# Substitutions in a minibinder against a thioesterase domain-containing protein

The binder covered a surface formed mainly by β-strands of its target, a thioesterase domain-containing protein, where hydrophobic side chains lay among polar and basic ones. All structures and binding outcomes described here were computed, and none was measured.

Target sequence: MSNEEHYRKLERMYASAPCNKYYAPTLQVGDGHAELIIPIRSDFFHSAGAVHGTVYFKALDDAAFFAVSSLVDDVFVLTVSFNIYLTRPISEGKMKSIGRVVHRSQRVFVAESEVVDSKGREIARGSGTFIRSTIPLSPEVNYNSIQ

Starting sequence of the 75-residue binder: ETAIYERDDWDAVVQPDKISGTVRIDIILFAKDEDGNDTYAVIIIVIPKDEFDELKSLTVNATANGQDFTVDLRF

Folding the sequences together gives this model.
């Protein structure tokens, strides 16, 4: 299986995930990196009228997670820990999250991510530790070859 | 700055954080559950950067699912 096929299968798996009916993200996976976009909606807001921190984490974790997954073609990956810094509020436009693997080993990976707003300003960043799971990448998790 | 230590039954990630002025050490212990399936446990240690810079080594003894681990780190 080519690396390009792997990335496209990861994107289809992500699109099928039940939680993504709510967030409506789009994902692009490349070699050791990933890019994710979440359009802002008012049902993401906390009481003060800006996007809740949970959506920032979704954007940060998924971009870093799929950057790692681009390098792991046999099993689903798991987030173990993640440092998150929320640096700017957002209430309109879109979140663009960019993830990149910065260290790897046989079982453990470290990836960073940064979220920018529609003007390209940083609104969050973070770094996570990830491991291999025992769950195979297969059609059962919607890791599908359909083009 | 970020460092990964790999051993047969545990890995560690040492990760400085300039914003908080701390160092996070994630220790992943690879164990088996009762059914013999792979599982893991995590120990997270957070140390102020200035204290970490003076630390030459760290030893952690832990048990996960009845397995004993000795985690020896040299910095």
């Amino acid at each position: 299986m080519s690396n390009e096929e792997h990335y496209r299968k990861l994107e289809r798996m992500y699109a099928s995930a039940p939680c993504n009916k709510y967030y409506a993200p789009t994902l692009q996976v490349g070699d050791g990196h990933a890019e994710l976009i979440i359009p802002i909606r008012s049902d993401f807001f906390h009481s003060a009228g800006a996007v809740h921190g949970t959506v920032y984490f979704k954007a940060l974790d998924d971009a870093a997670f799929f950057a790692v997954s681009s390098l792991v073609d046999d099993v689903f990956v798991l987030t173990v820990s993640f440092n998150i810094y929320l640096t700017r509020p957002i209430s309109e436009g879109k979140m663009k999250s960019i993830g990149r693997v910065v260290h790897r080993s046989q079982r453990v990976f470290v990836a960073e991510s940064e979220v920018v707003d529609s003007k390209g300003r940083e609104i969050a960043r973070g770094s996570g530790t990830f491991i291999r799971s025992t769950i195979p990448l297969s059609p059962e998790v919607n890791y599908n070859s359909i083009q | 700055e970020t460092a990964i230590y790999e051993r047969d039954d545990w890995d560690a990630v040492v990760q400085p954080d300039k914003i908080s002025g701390t160092v996070r050490i994630d220790i992943i212990l690879f164990a088996k559950d009762e059914d013999g399936n792979d599982t893991y446990a995590v120990i997270i240690i957070v140390i102020p950067k200035d204290e970490f810079d003076e630390l030459k080594s760290l030893t952690v003894n832990a048990t996960a699912n009845g397995q004993d681990f000795t985690v020896d780190l040299r910095f």

Each step modified the best design so far and was compared with it.

Step 1. With Glu6 to Met and Val13 to Ile, the predicted hold on the target was looser. Glu6, in binder strand 1, had hydrogen-bonded to target Ser105 and the Gln106 backbone, while Val13, in strand 2, had rested against target Val110. The variant could not be placed reliably, and neither substitution could be blamed alone.

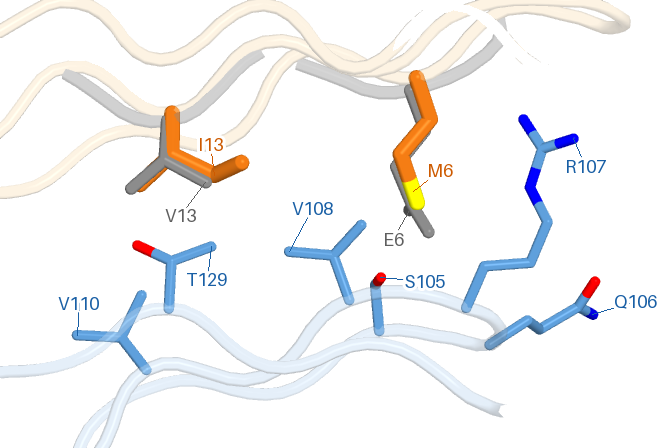
Glu6 to Met and Val13 to Ile, with old side chains gray, new ones orange, and target residues including Ser105, Gln106 and Val110 blue. Each close-up shows one of several predicted models, with close polar atoms joined by dashes; the description keeps to bonds found in a majority of the models.

Step 2. The Asp26 to Trp variant was predicted to lose much affinity. Asp26, in strand 3, had hydrogen-bonded to target Ser81 and Thr129. No dependable binding mode emerged, probably because the bulky indole could not replace a small carboxylate between these hydroxyls.

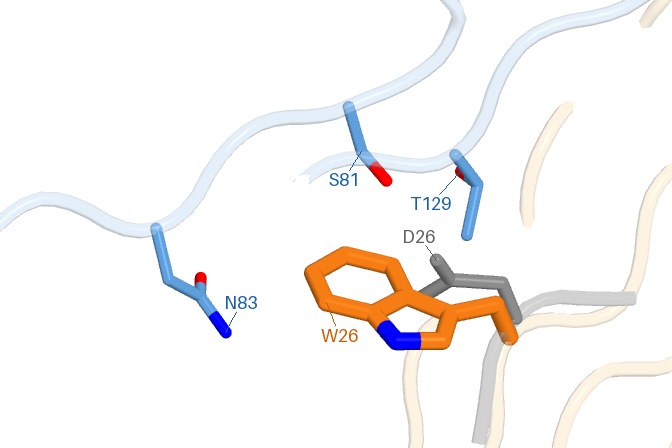
Asp26 to Trp, with target Ser81, Asn83 and Thr129.

Step 3. Arg24 to Lys made the binder superior in predicted binding and was kept. In strand 3, arginine had hydrogen-bonded to target Asn83; lysine still lay against that residue but bonded to target Ser81. Its compact amine may have fitted this polar patch better than the broad guanidinium.

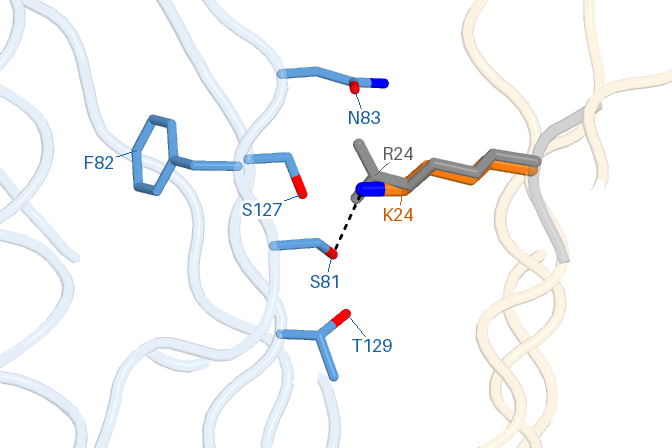
Arg24 to Lys, with target Ser81 and Asn83.

Step 4. Thr2 to Leu with Lys24 to Met was expected to weaken the complex. Leu2, in a loop, kept threonine's contact with target His103 and added Val110. However, Met24 lost the hydrogen bond to target Ser81, and binder Ile4 lost contact with target Arg104 and Ser105. These losses apparently outweighed the added packing.

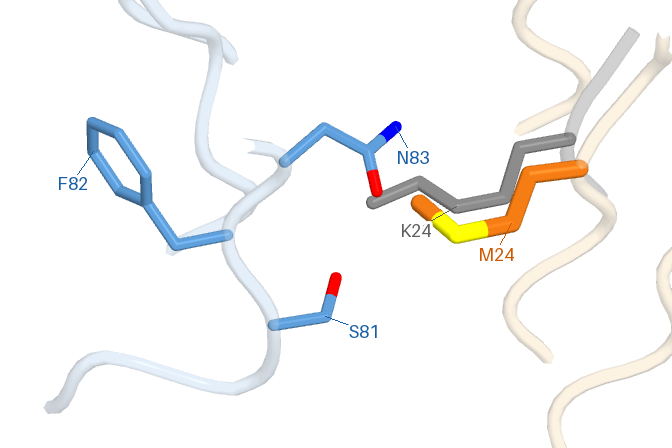
Lys24 to Met, with target Ser81, Phe82 and Asn83.

Step 5. Modelled with the target, the variant carrying Thr2 to Ile and Gln15 to Ile seemed a stronger binder, and both were retained. Ile2 reached target Val110 as well as His103. In strand 2, Ile15 exchanged glutamine's hydrogen bond to target Ser127 for contact with the same valine. Together they plausibly buried this hydrophobic spot more fully.

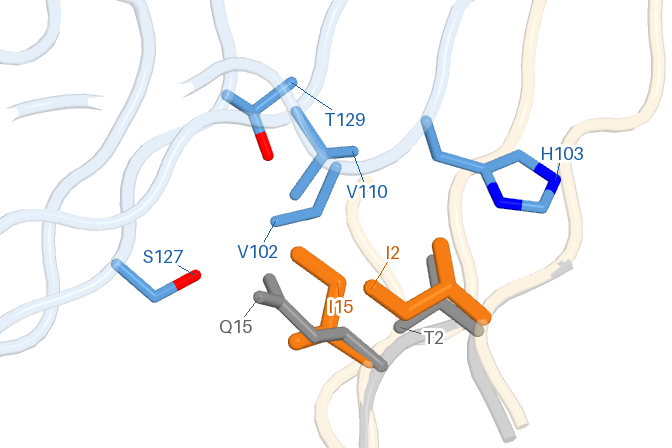
Thr2 to Ile and Gln15 to Ile, with target His103, Val110 and Ser127.

Step 6. With Glu6 to Gln, the computed hold was neither appreciably firmer nor looser, so Glu6 stayed. Glutamine preserved the hydrogen bond to target Ser105 but not that to the Gln106 backbone, suggesting that the latter bond and the charge contributed little.

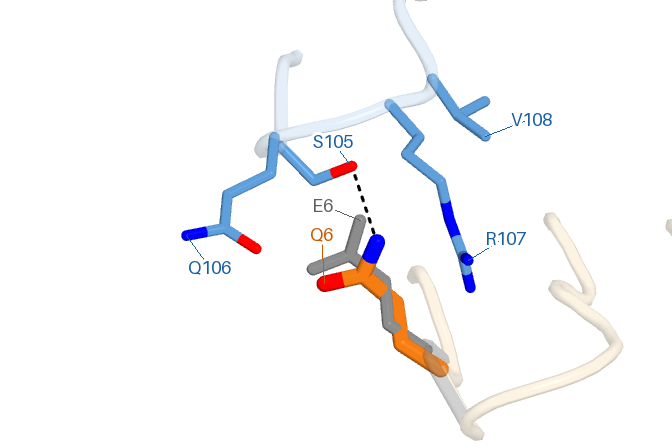
Glu6 to Gln, with target Ser105 and Gln106.

Step 7. The variant with Arg7 to Tyr and Ser20 to Phe was predicted to lose affinity. Position 7, in strand 1, kept its backbone hydrogen bond to target Arg107. Loop residue Phe20 leaned on target Tyr85, which serine had only grazed, but binder Ile15 lost its packing against target Val110, possibly offsetting the aromatic contact.

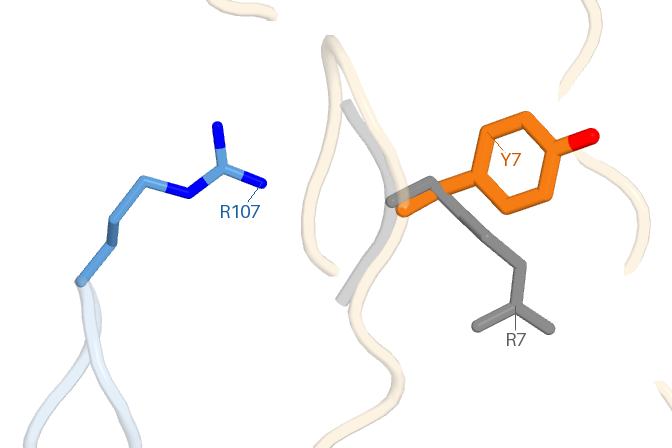
Arg7 to Tyr, with target Arg107.

Step 8. Glu6 to Thr with Asp11 to Glu gave predicted binding superior to the best design so far, and both were carried forward. Thr6 gave up glutamate's hydrogen bonds, and binder Val13 eased away from target Val108. Glu11, in strand 2, kept aspartate's salt bridge to target Arg107 and contact with Val108, while also lying against Arg107 and bonding to Ser105. Its longer side chain seemingly took over part of the role of Glu6.

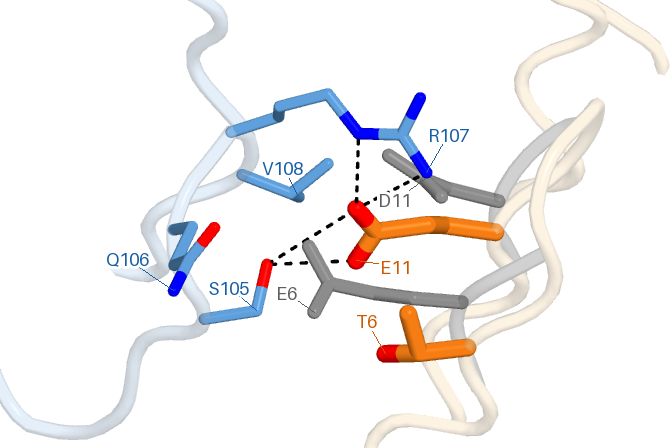
Asp11 to Glu and Glu6 to Thr, with target Ser105, Arg107 and Val108.

Step 9. Ile15 to Leu with Lys24 to Leu was expected to weaken the complex greatly. By then Ile15 only skimmed target Val110, Ser127 and Thr129, whereas Lys24 hydrogen-bonded to both target Ser81 and Asn83. The variant's placement was uncertain, but a leucine side chain could not have supplied those bonds.

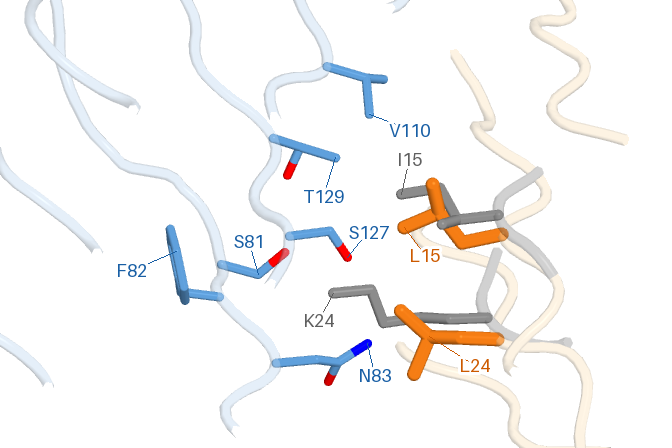
Lys24 to Leu and Ile15 to Leu, with target Ser81, Asn83 and Val110.

Step 10. In the model, Glu11 to Ala with Asp72 to Thr produced a much weaker binder. Ala11 lost the links to target Ser105 and Arg107. Binder Ile4 and Arg7 also lost their respective contacts with those residues, although binder Asp38 gained one with target Thr134. Position 72, in strand 6, had no stable target contact before or after, making Ala11 the likelier cause.

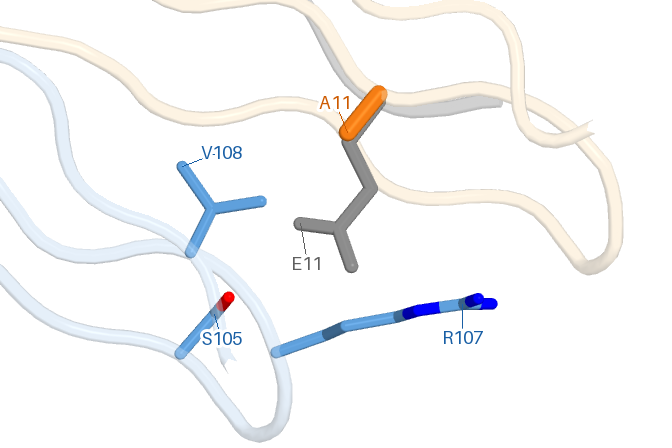
Glu11 to Ala, with target Ser105, Arg107 and Val108.

Step 11. With Val13 to Asp, the predicted hold was far looser. Valine had sat lightly against target Val108, Val110 and Thr129, and the variant yielded no reliable complex. Burying a carboxylate in these largely nonpolar surroundings was probably costly.

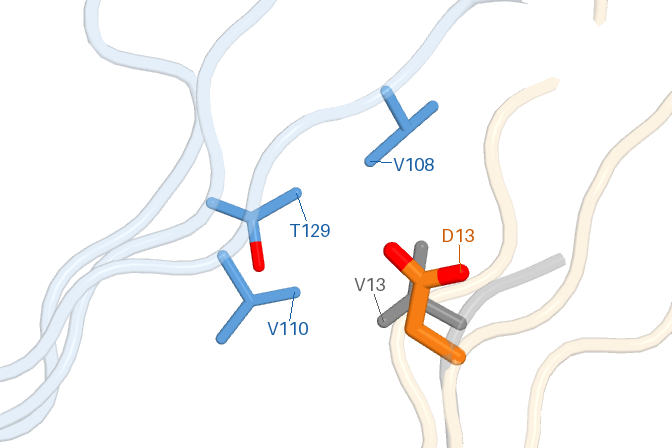
Val13 to Asp, with target Val108, Val110 and Thr129.

Step 12. The Thr6 to Asp variant was computed to lose a great deal of affinity. Threonine had brushed target Ser105 and Arg107, and aspartate brushed only Ser105, while binder Ile2 gained a backbone hydrogen bond to target His103. These contacts did not explain the loss.

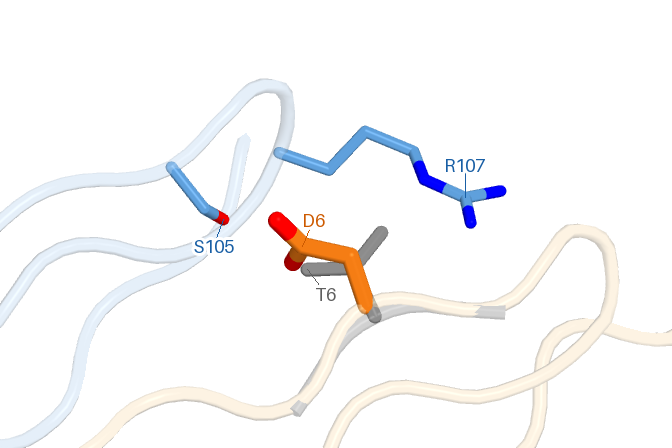
Thr6 to Asp, with target Ser105 and Arg107.

Step 13. Lys24 to Thr with Asp50 to Glu made the binder inferior in predicted binding. Threonine, presumably too short, lost the hydrogen bonds to target Ser81 and Asn83. Position 50, in the first helix, made no lasting target contact in either form and was less likely responsible.

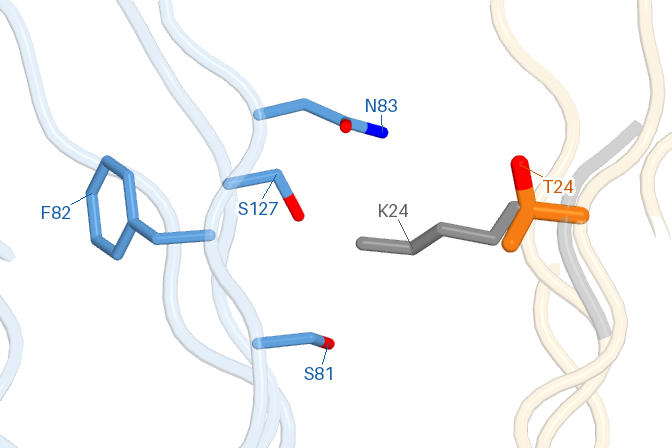
Lys24 to Thr, with target Ser81 and Asn83.

Step 14. Ile15 to Leu alone was expected to weaken the complex. Leucine engaged target Val110 more than isoleucine had, so the contacts did not account for the result. The loss was smaller than in step 9, suggesting that Lys24 to Leu had added to the damage there.

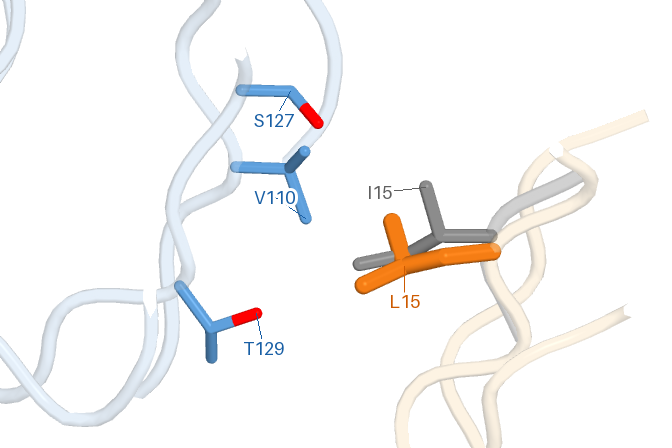
Ile15 to Leu, with target Val110, Ser127 and Thr129.

Step 15. The modelled variant with Phe30 to Asn and Tyr40 to Ile appeared a far weaker binder. In strand 3, Asn30 replaced ring packing against target Arg107 with a hydrogen bond. In strand 4, Ile40 kept contact with target Ile131 but lost Leu78. Binder Arg7 and Asp8 lost their backbone bonds to target Arg107, and binder Ile28 left target Ile131, so one or both rings may have supported neighbouring contacts.

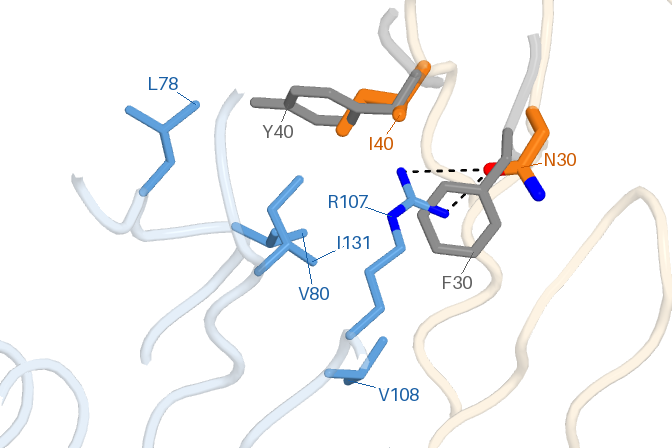
Tyr40 to Ile and Phe30 to Asn, with target Leu78, Arg107 and Ile131.

Step 16. With Ile2 to Glu and Glu11 to Ala, the computed hold was much looser. Glu2 left the largely nonpolar patch of target Val102, His103 and Val110. Ala11 again lost the links to target Ser105 and Arg107, and binder Arg7 lost its backbone bond. New contacts from binder Ala3 to target His103 and binder Asp38 to target Thr134 apparently did not compensate.

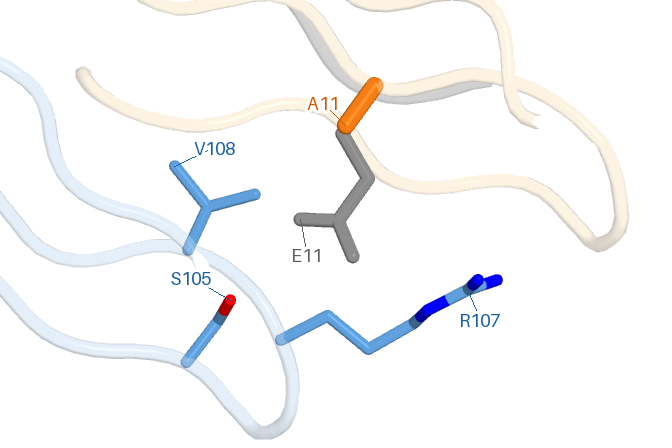
Glu11 to Ala, with target Ser105, Arg107 and Val108.

Step 17. The Tyr40 to Met variant was predicted to lose affinity sharply. Methionine still touched target Ile131 but no longer Leu78, and binder Ile28 lost its contact with Ile131, as in step 15. The broad, rigid ring probably held this hydrophobic cluster together.

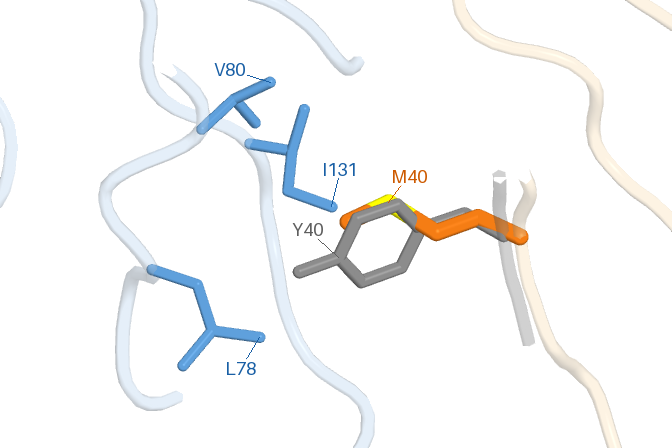
Tyr40 to Met, with target Leu78, Val80 and Ile131.

Step 18. Ile44 to Ala left predicted binding inferior to the best design so far. This strand 4 residue lost only a glancing contact with target Ser81, so the cost may instead have come from poorer packing within the binder.

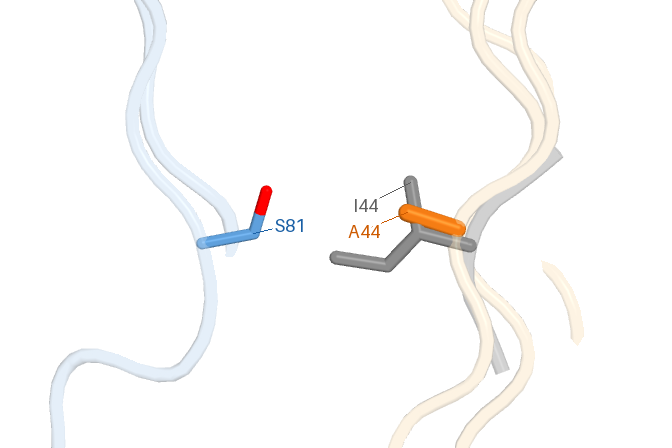
Ile44 to Ala, with target Ser81.

Step 19. Ser20 to Thr was expected to weaken the complex. Threonine made fuller contact with target Tyr85, but binder Tyr40 lost contact with target Leu78. As in step 7, enlarging this loop residue may have disturbed packing elsewhere.

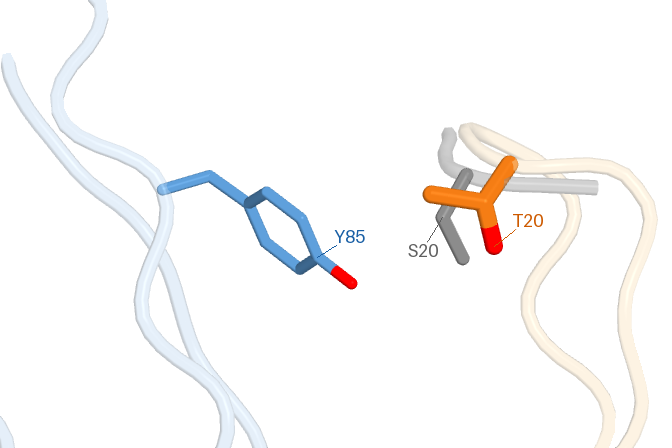
Ser20 to Thr, with target Tyr85.

The best design overall came from step 8 and carried Thr2 to Ile, Glu6 to Thr, Asp11 to Glu, Gln15 to Ile and Arg24 to Lys. It was predicted to bind far better than the starting design, with a confidently modelled interface.

Final sequence: EIAIYTRDDWEAVVIPDKISGTVKIDIILFAKDEDGNDTYAVIIIVIPKDEFDELKSLTVNATANGQDFTVDLRF

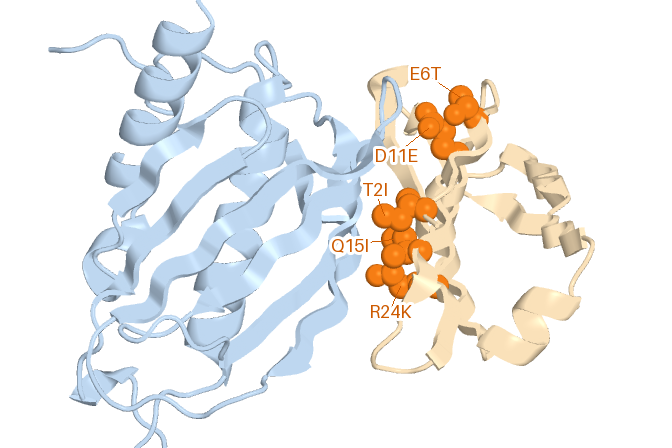
The whole final complex, with the target pale blue, the binder pale orange and side chains that differ from the start as orange spheres.

The predictions favored a binder that matched each patch of this surface in kind. At the polar sites, they favored Lys24 and Asp26 bonding across target Ser81, Asn83 and Thr129, and Glu11 bridging target Ser105 and Arg107. That arginine was also held by binder Phe30 and the backbone of Arg7 and Asp8. At the hydrophobic sites, they favored Ile2 against target Val102, His103 and Val110, and aromatic Tyr40 across target Leu78 and Ile131, alongside binder Ile28. Binder Ile4 along target His103 to Ser105, Asp17 and Ile19 at target Tyr85, and Val42 at target Val80 completed the interface but were never varied.

The predictions disfavored tryptophan at binder position 26, aspartate at 6 or 13, leucine in place of Ile15, and removal of the Tyr40 ring or the bulk of Ile44. They also went against uncharged residues at 24, alanine at 11 and larger residues at 20, although much of that evidence came from paired substitutions.